Designing a nanobody against an actinomycete zinc-finger protein

The target is a transcription factor zinc-finger domain-containing protein from Actinomycetes, or possibly one domain of it.

Target sequence: MECPRCHQAALEKVQVTRFAIKIVKCPECDAIWPLDGVVGPLNFVQFQLFLDLLGESEMESPYEELGPL

Starting nanobody (VHH) sequence: EVQLQASGGGLVQPGGSLRLSCAASGITSDKYAISWYRQAPGKQREVVATIFSNGPPFYQDSVEGRFTISRDMAKNTVYLQMNSLKPEDTAVYFCNANVLLGRVYDYWGQGTQVTVSS

This is the structural model for those sequences.
């Protein structure tokens, strides 16, 4: 599925390792969505803001790629 | 000043439901997250669900499909609807706010006990 925000990359499934949270992430613009949610152009969170607000902004390798959406 | 008041815990049987409430006041930033964390005896505190000031909610793997976090903007209250409860969900649940104002400030409410037992 093409990223609906930037239209530059295919979306991927990701596990945020420390939190055991699965998300959908664009590798180009870093927009994220919940895995079980609707993926749209306005209903996203920026991945760095997600990490910052969960207290993990300095975490090395914060996620593991699980494959394409 | 940011204040968080959590309530709604209790004792339920497996398969039952509870709704937790977190009344949040004093947040003056448009970039924040309100999260529910839980801590079971002998275990590390873990995030259960997070809702962002702008954006969709996110859930830990073990509760996805069973728990729903939501917000009533008029009441400044965040809810955690917990369905299909399991003994493994037994823990003290905490409401947390992280607020970005130049740097990230974190605030914690008091815990509310959830016990799932026969």
């Amino acid at each position: 599925m093409e990223c609906p925000r930037c239209h530059q990359a295919a979306l991927e499934k990701v596990q945020v390792t420390r939190f055991a949270i699965k998300i959908v992430k664009c590798p180009e613009c870093d927009a994220i969505w919940p895995l079980d949610g609707v993926v749209g152009p306005l209903n996203f969170v920026q991945f760095q803001l997600f990490l910052d607000l969960l207290g993990e902004s300095e975490m090395e390798s914060p996620y593991e790629e699980l494959g394409p959406l | 000043e940011v204040q968080l008041q959590a309530s709604g815990g209790g004792l339920v049987q497996p398969g039952g439901s509870l709704r937790l409430s977190c009344a949040a006041s004093g947040i003056t930033s448009d970039k924040y997250a309100i999260s529910w964390y839980r801590q079971a005896p002998g275990k590390q505190r873990e995030v259960v669900a997070t809702i962002f000031s702008n954006g969709p909610p996110f859930y830990q793997d073990s509760v996805e499909g069973r728990f729903t976090i939501s917000r009533d903007m008029a009441k400044n209250t965040v809810y955690l609807q917990m369905n299909s409860l399991k003994p493994e969900d037994t823990a003290v649940y905490f409401c947390n706010a992280n607020v970005l104002l130049g740097r990230v400030y974190d605030y914690w409410g008091q815990g509310t006990q959830v016990t799932v037992s026969s």

The site combines a largely hydrophobic helical stretch (L49, F50, D52, L53, L54), strand residues such as A20, K22 and I32, and loops bearing P34, N43, F44 and V45. Numbering runs sequentially along each chain, with no antibody scheme. All structures and outcomes here are computed predictions, not experimental findings. Each design is made from, and compared with, the best so far, called the reference.

We begin with R103G, which removes a CDR3 arginine that has no stable target contact. Predicted affinity is essentially unchanged, so the starting design remains the reference. The glycine makes no lasting contact either, and binder V104 loses its contact with target L53 at no evident cost.

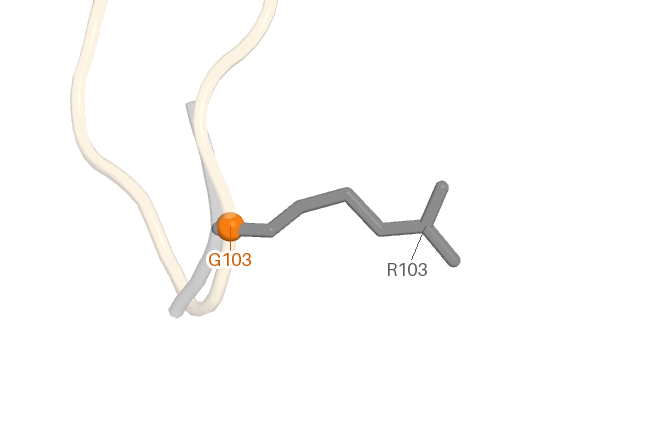
R103G, with the old side chain gray and the new residue orange; target residues, blue in close-ups, are too distant to appear. Dashes in these pictures mark polar contacts in a single prediction; the description keeps to bonds found in a majority of the models.

D106E lengthens a CDR3 aspartate that also has no persistent partner on the target. The result is a better predicted binder and becomes the reference. The glutamate forms no stable contact, so the interface does not explain the gain.

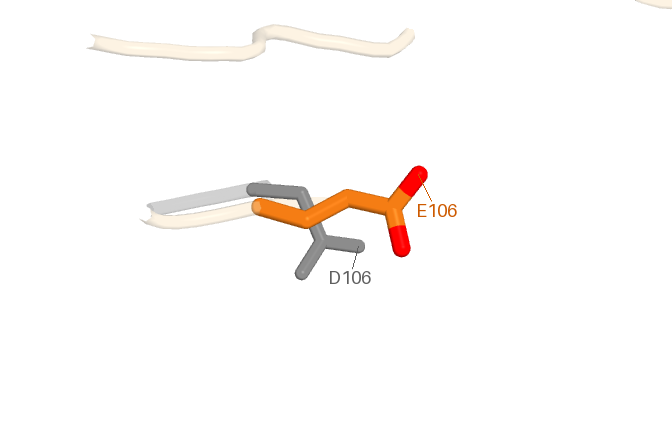
D106E, with no target residue near enough to draw.

G55M adds a side chain to a CDR2 glycine that only grazes target F44 and V45. Predicted affinity decreases sharply, and the glycine stays. The variant cannot be placed reliably on the target. There may be no room for methionine, or the loop may need glycine's backbone freedom.

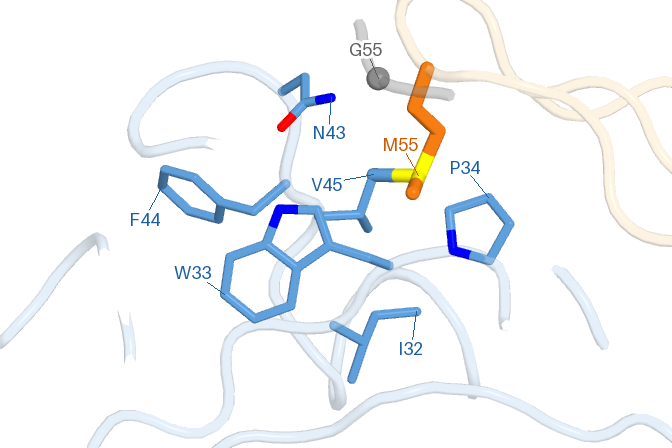
G55M beside target P34, N43, F44 and V45.

In CDR1, A33I enlarges an alanine resting against target L53. This design underperforms badly in silico and is dropped. Isoleucine reaches both L53 and L54, but binder T50 loses target L54, and binder P56 shifts from target N43 and F44 to V45. The branched side chain probably disturbs the fit of CDR2.

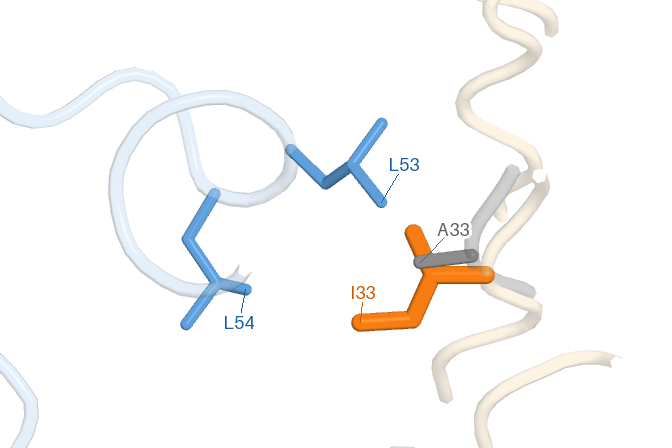
A33I with target L53 and L54.

P56K replaces the CDR2 proline lying against target P34, N43 and F44. It gives a far poorer predicted binder, and the reference stands. No dependable binding geometry emerges, though a long, charged side chain plausibly suits this compact patch poorly.

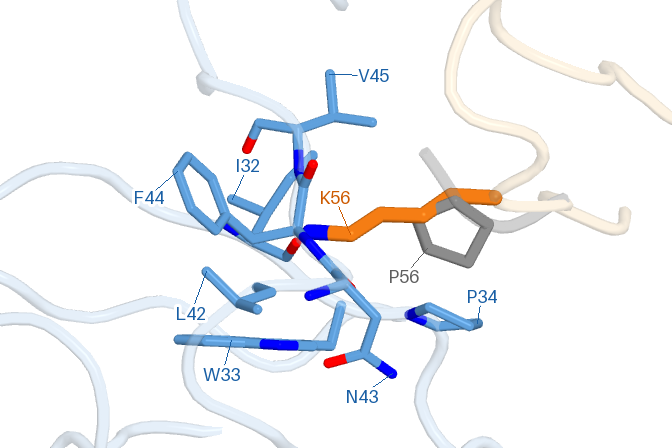
P56K laid onto the reference pose, near target P34, N43, F44 and V45.

V104Y puts an aromatic ring where a CDR3 valine touches target L53. The mutation is expected to reduce affinity and is not kept. Tyrosine retains L53 while adding packing and a hydrogen bond with target D52. These contacts do not account for the loss, a reminder that extra interactions need not help.

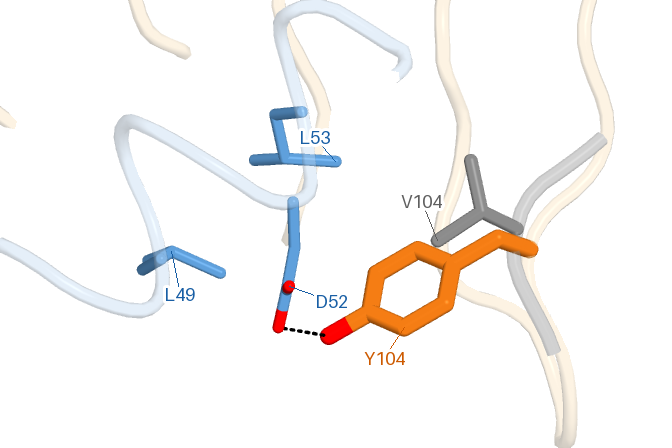
V104Y with target L49, D52 and L53.

N98H changes a CDR3 asparagine that leans on target L53 and hydrogen-bonds to its backbone. The design is inferior by the score, so asparagine stays. Histidine preserves both interactions and also reaches target L54. Its rigid ring may fit less comfortably, but the contacts show no clear cause.

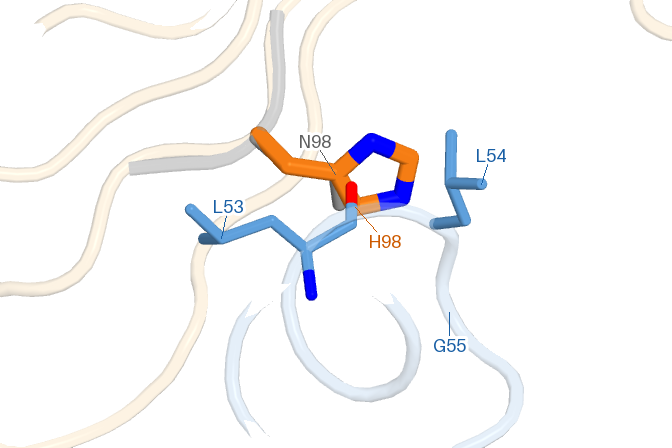
N98H with target L53, L54 and G55.

T50Y replaces a small CDR2 threonine in contact with target L54. Predicted affinity decreases greatly, leaving the reference as it is. Tyrosine meets target F50 as well as L54, while binder P56 slides from target N43 and F44 to V45. The ring seems too bulky for this space.

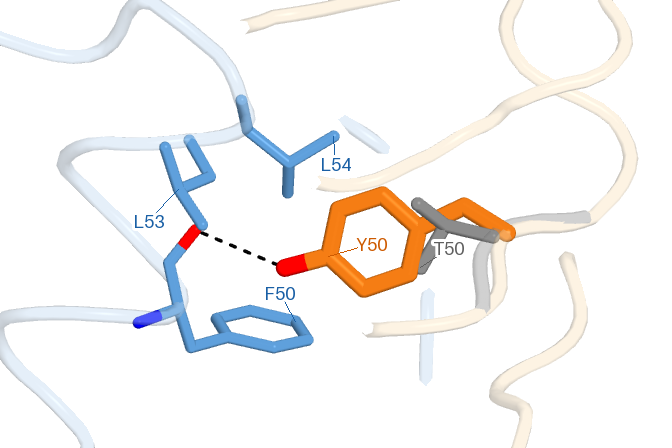
T50Y with target F50, L53 and L54.

T50F substitutes phenylalanine for the same threonine beside target L54. It too is a much poorer predicted binder and is discarded. The ring touches target I21, F50 and L54. Since removing the tyrosine hydroxyl brings no rescue, the size or shape of the ring is the likelier problem.

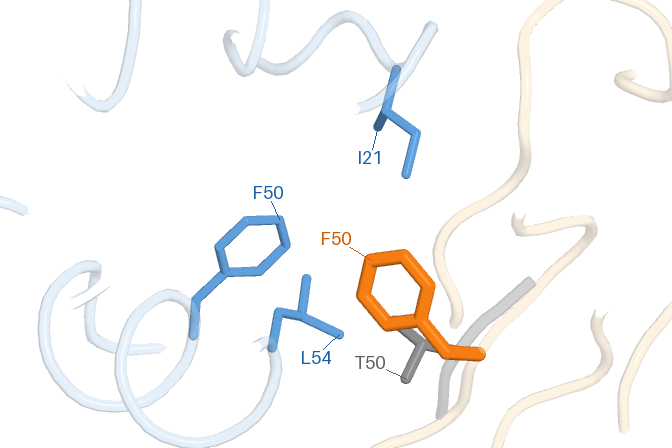
T50F with target I21, F50 and L54.

G55K places lysine at the CDR2 glycine that skims target F44 and V45. The design is far inferior by the score and is set aside. As with methionine, its placement on the target is uncertain. Similar results from a neutral and a charged side chain point toward crowding or loop geometry rather than charge.

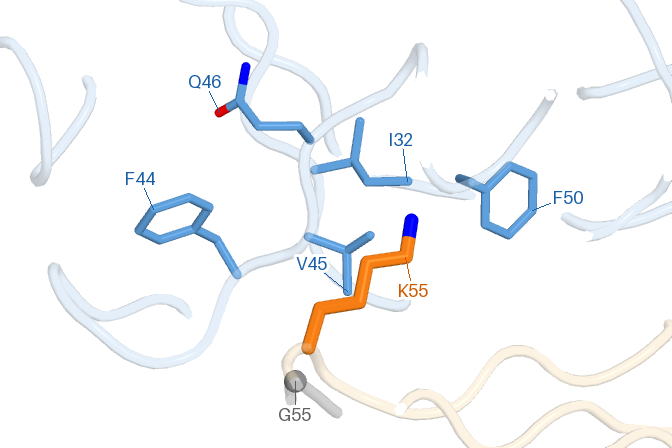
G55K laid onto the reference pose, near target F44, V45 and F50.

T50I exchanges the threonine next to target L54 for isoleucine. Predicted affinity increases, and this design, which also carries D106E, becomes the reference. Isoleucine contacts both F50 and L54 of the target. Beta-branched like threonine, it probably adds hydrophobic surface without the bulk of a ring.

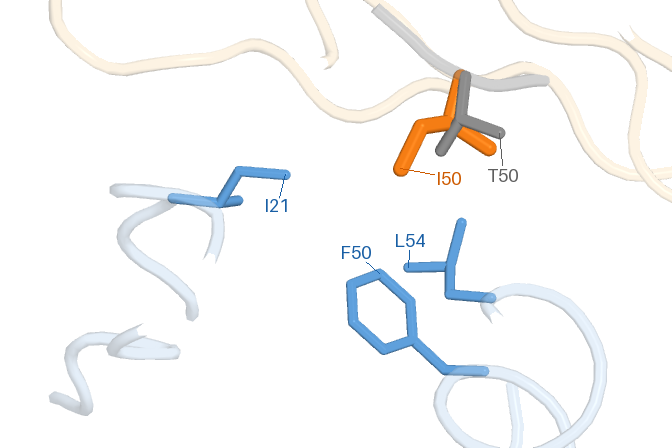
T50I with target I21, F50 and L54.

P56V swaps the proline against target P34, N43 and F44 for valine. It outperforms the reference in silico and is carried forward. Valine touches target P34, N43 and V45, and binder N54 gains a hydrogen bond to the backbone of target F44. Farther off, binder D61 gains packing against target A20 but loses its hydrogen bond to the backbone of target K22. A compact nonpolar residue without proline's constraint may let CDR2 settle more favorably.

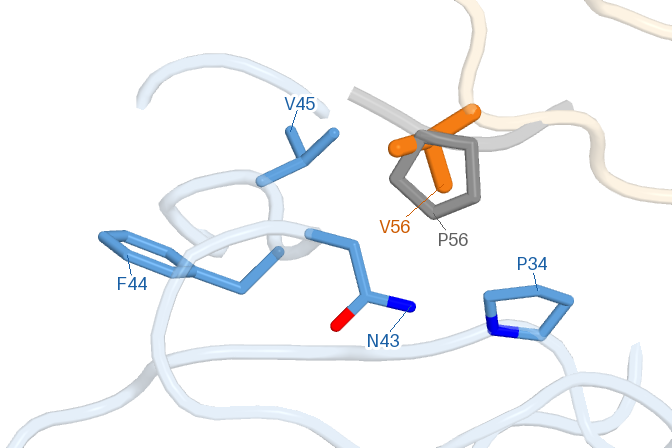
P56V with target P34, N43, F44 and V45.

The next design combines I50T, N98R and L100K. In the reference, binder I50 contacts target F50 and L54, binder N98 touches and hydrogen-bonds to target L53, and CDR3 residue L100 only brushes target L49 and L53. The combination is superior by the score and becomes the reference. The restored threonine touches only L54. Arginine keeps the backbone hydrogen bond and extends along target L53, L54 and G55, while lysine forms a salt bridge with target D52. Positive charge plausibly suits this acidic end of the helix, but no single mutation can be credited.

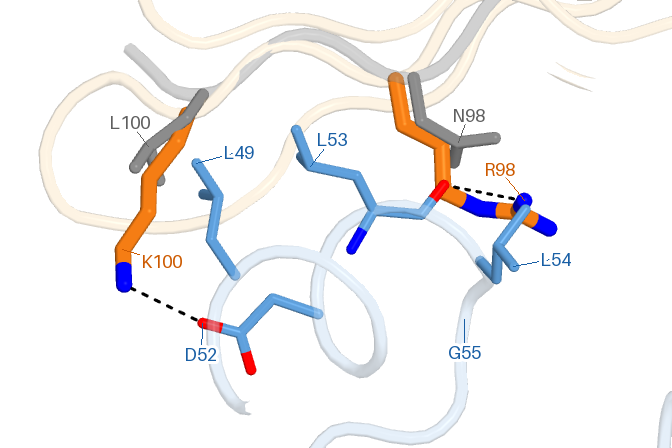
N98R and L100K with target L49, D52, L53, L54 and G55.

A33R introduces arginine at the CDR1 alanine that touches target L53. Predicted affinity decreases, and alanine is retained. The new arginine contacts target L53 and L54 and hydrogen-bonds to the L53 backbone. Binder R98 loses that same bond, along with its contacts to target L54 and G55, so the two arginines appear to compete for one spot.

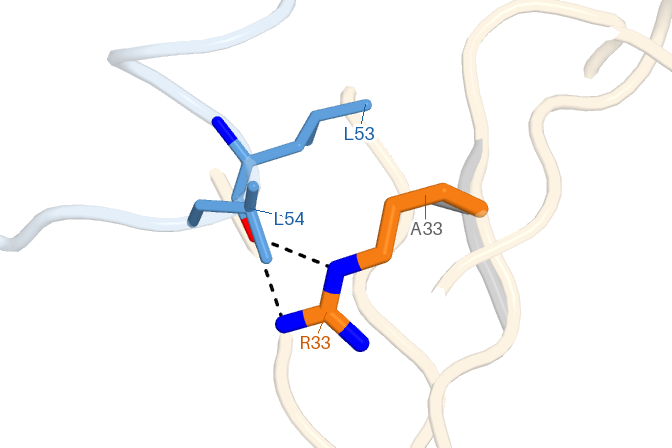
A33R with target L53 and L54.

R98E reverses the charge of the arginine that spans target L53 to G55 and bonds to the L53 backbone. This is expected to reduce affinity severely, and the reference holds. Glutamate keeps only the packing against L53. It cannot donate the hydrogen bond and is probably repelled by backbone carbonyls and target D52.

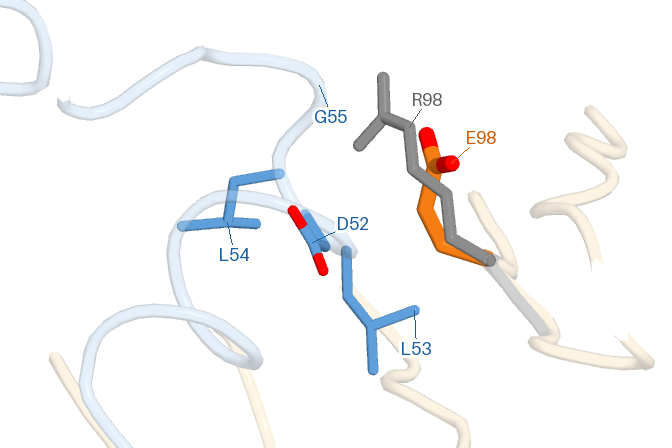
R98E with target D52, L53, L54 and G55.

V56P, P57A and K100L come together. Beforehand, binder V56 contacts target P34, N43 and V45, binder P57 lightly touches P34, and binder K100 pairs with target D52. Predicted affinity stays about level, so the reference is kept. Proline contacts P34 and V45, alanine grazes P34, and leucine gives up the salt bridge, while binder D61 gains contact with target K22. The salt bridge may be dispensable, although opposing effects could be cancelling.

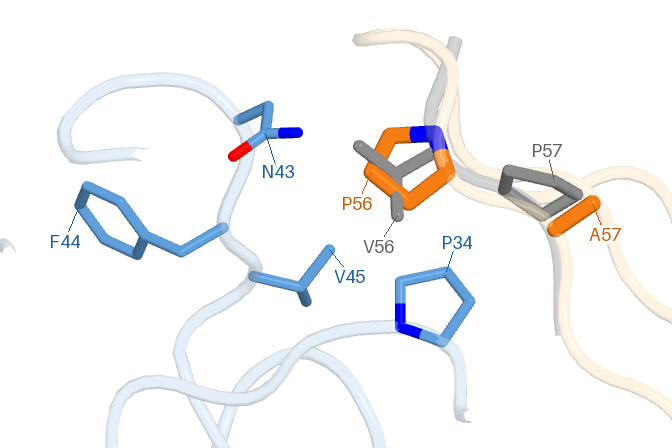
V56P and P57A with target P34, N43, F44 and V45.

R98F puts phenylalanine in place of the arginine that lies along target L53, L54 and G55. The design performs about equally in silico, and arginine stays. The ring covers the same residues without the backbone hydrogen bond. Binder V104 loses target L53, and binder D61 gains contact with target K22. Neither positive charge nor the hydrogen bond seems essential here, although histidine's earlier result suggests that not every ring will serve.

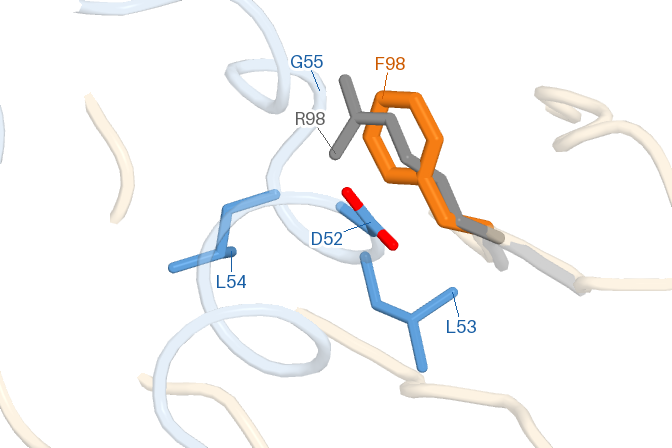
R98F with target D52, L53, L54 and G55.

The best design overall carries D106E, P56V, N98R and L100K, with position 50 back to threonine. It is a far better predicted binder than the start, and its interface is modelled with confidence.

Final sequence: EVQLQASGGGLVQPGGSLRLSCAASGITSDKYAISWYRQAPGKQREVVATIFSNGVPFYQDSVEGRFTISRDMAKNTVYLQMNSLKPEDTAVYFCNARVKLGRVYEYWGQGTQVTVSS

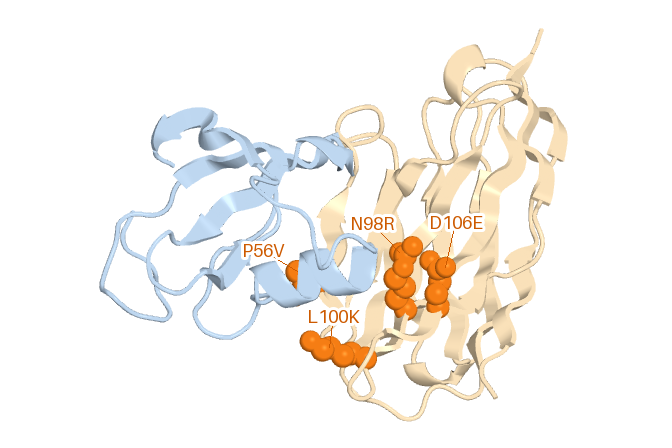
The final complex, with the target pale blue, the binder pale orange and side chains that differ from the start as orange spheres.

The predictions favor a hydrophobic core in which binder F52 meets target V45, F50 and L53, and binder F58 meets target I23, I32, W33, P34, V45 and F50. In the framework, V47 covers target F19, while D61 hydrogen-bonds to target Q15 and A20 and forms a salt bridge with K22. These binder positions are never mutated, so their importance is inferred from contacts alone.

Around that core, the predictions favor compact binder residues: alanine at 33, threonine or isoleucine at 50, glycine at 55 and valine at 56, where proline is also tolerated. Facing the end of the target helix, they favor arginine or phenylalanine at 98, with lysine at 100 a reasonable partner for target D52. Valine is preferred to tyrosine at 104, and glutamate at 106 helps for no visible reason. The choices to avoid are bulk at 33, aromatic rings at 50, long side chains at 55, lysine at 56, and histidine or especially glutamate at 98.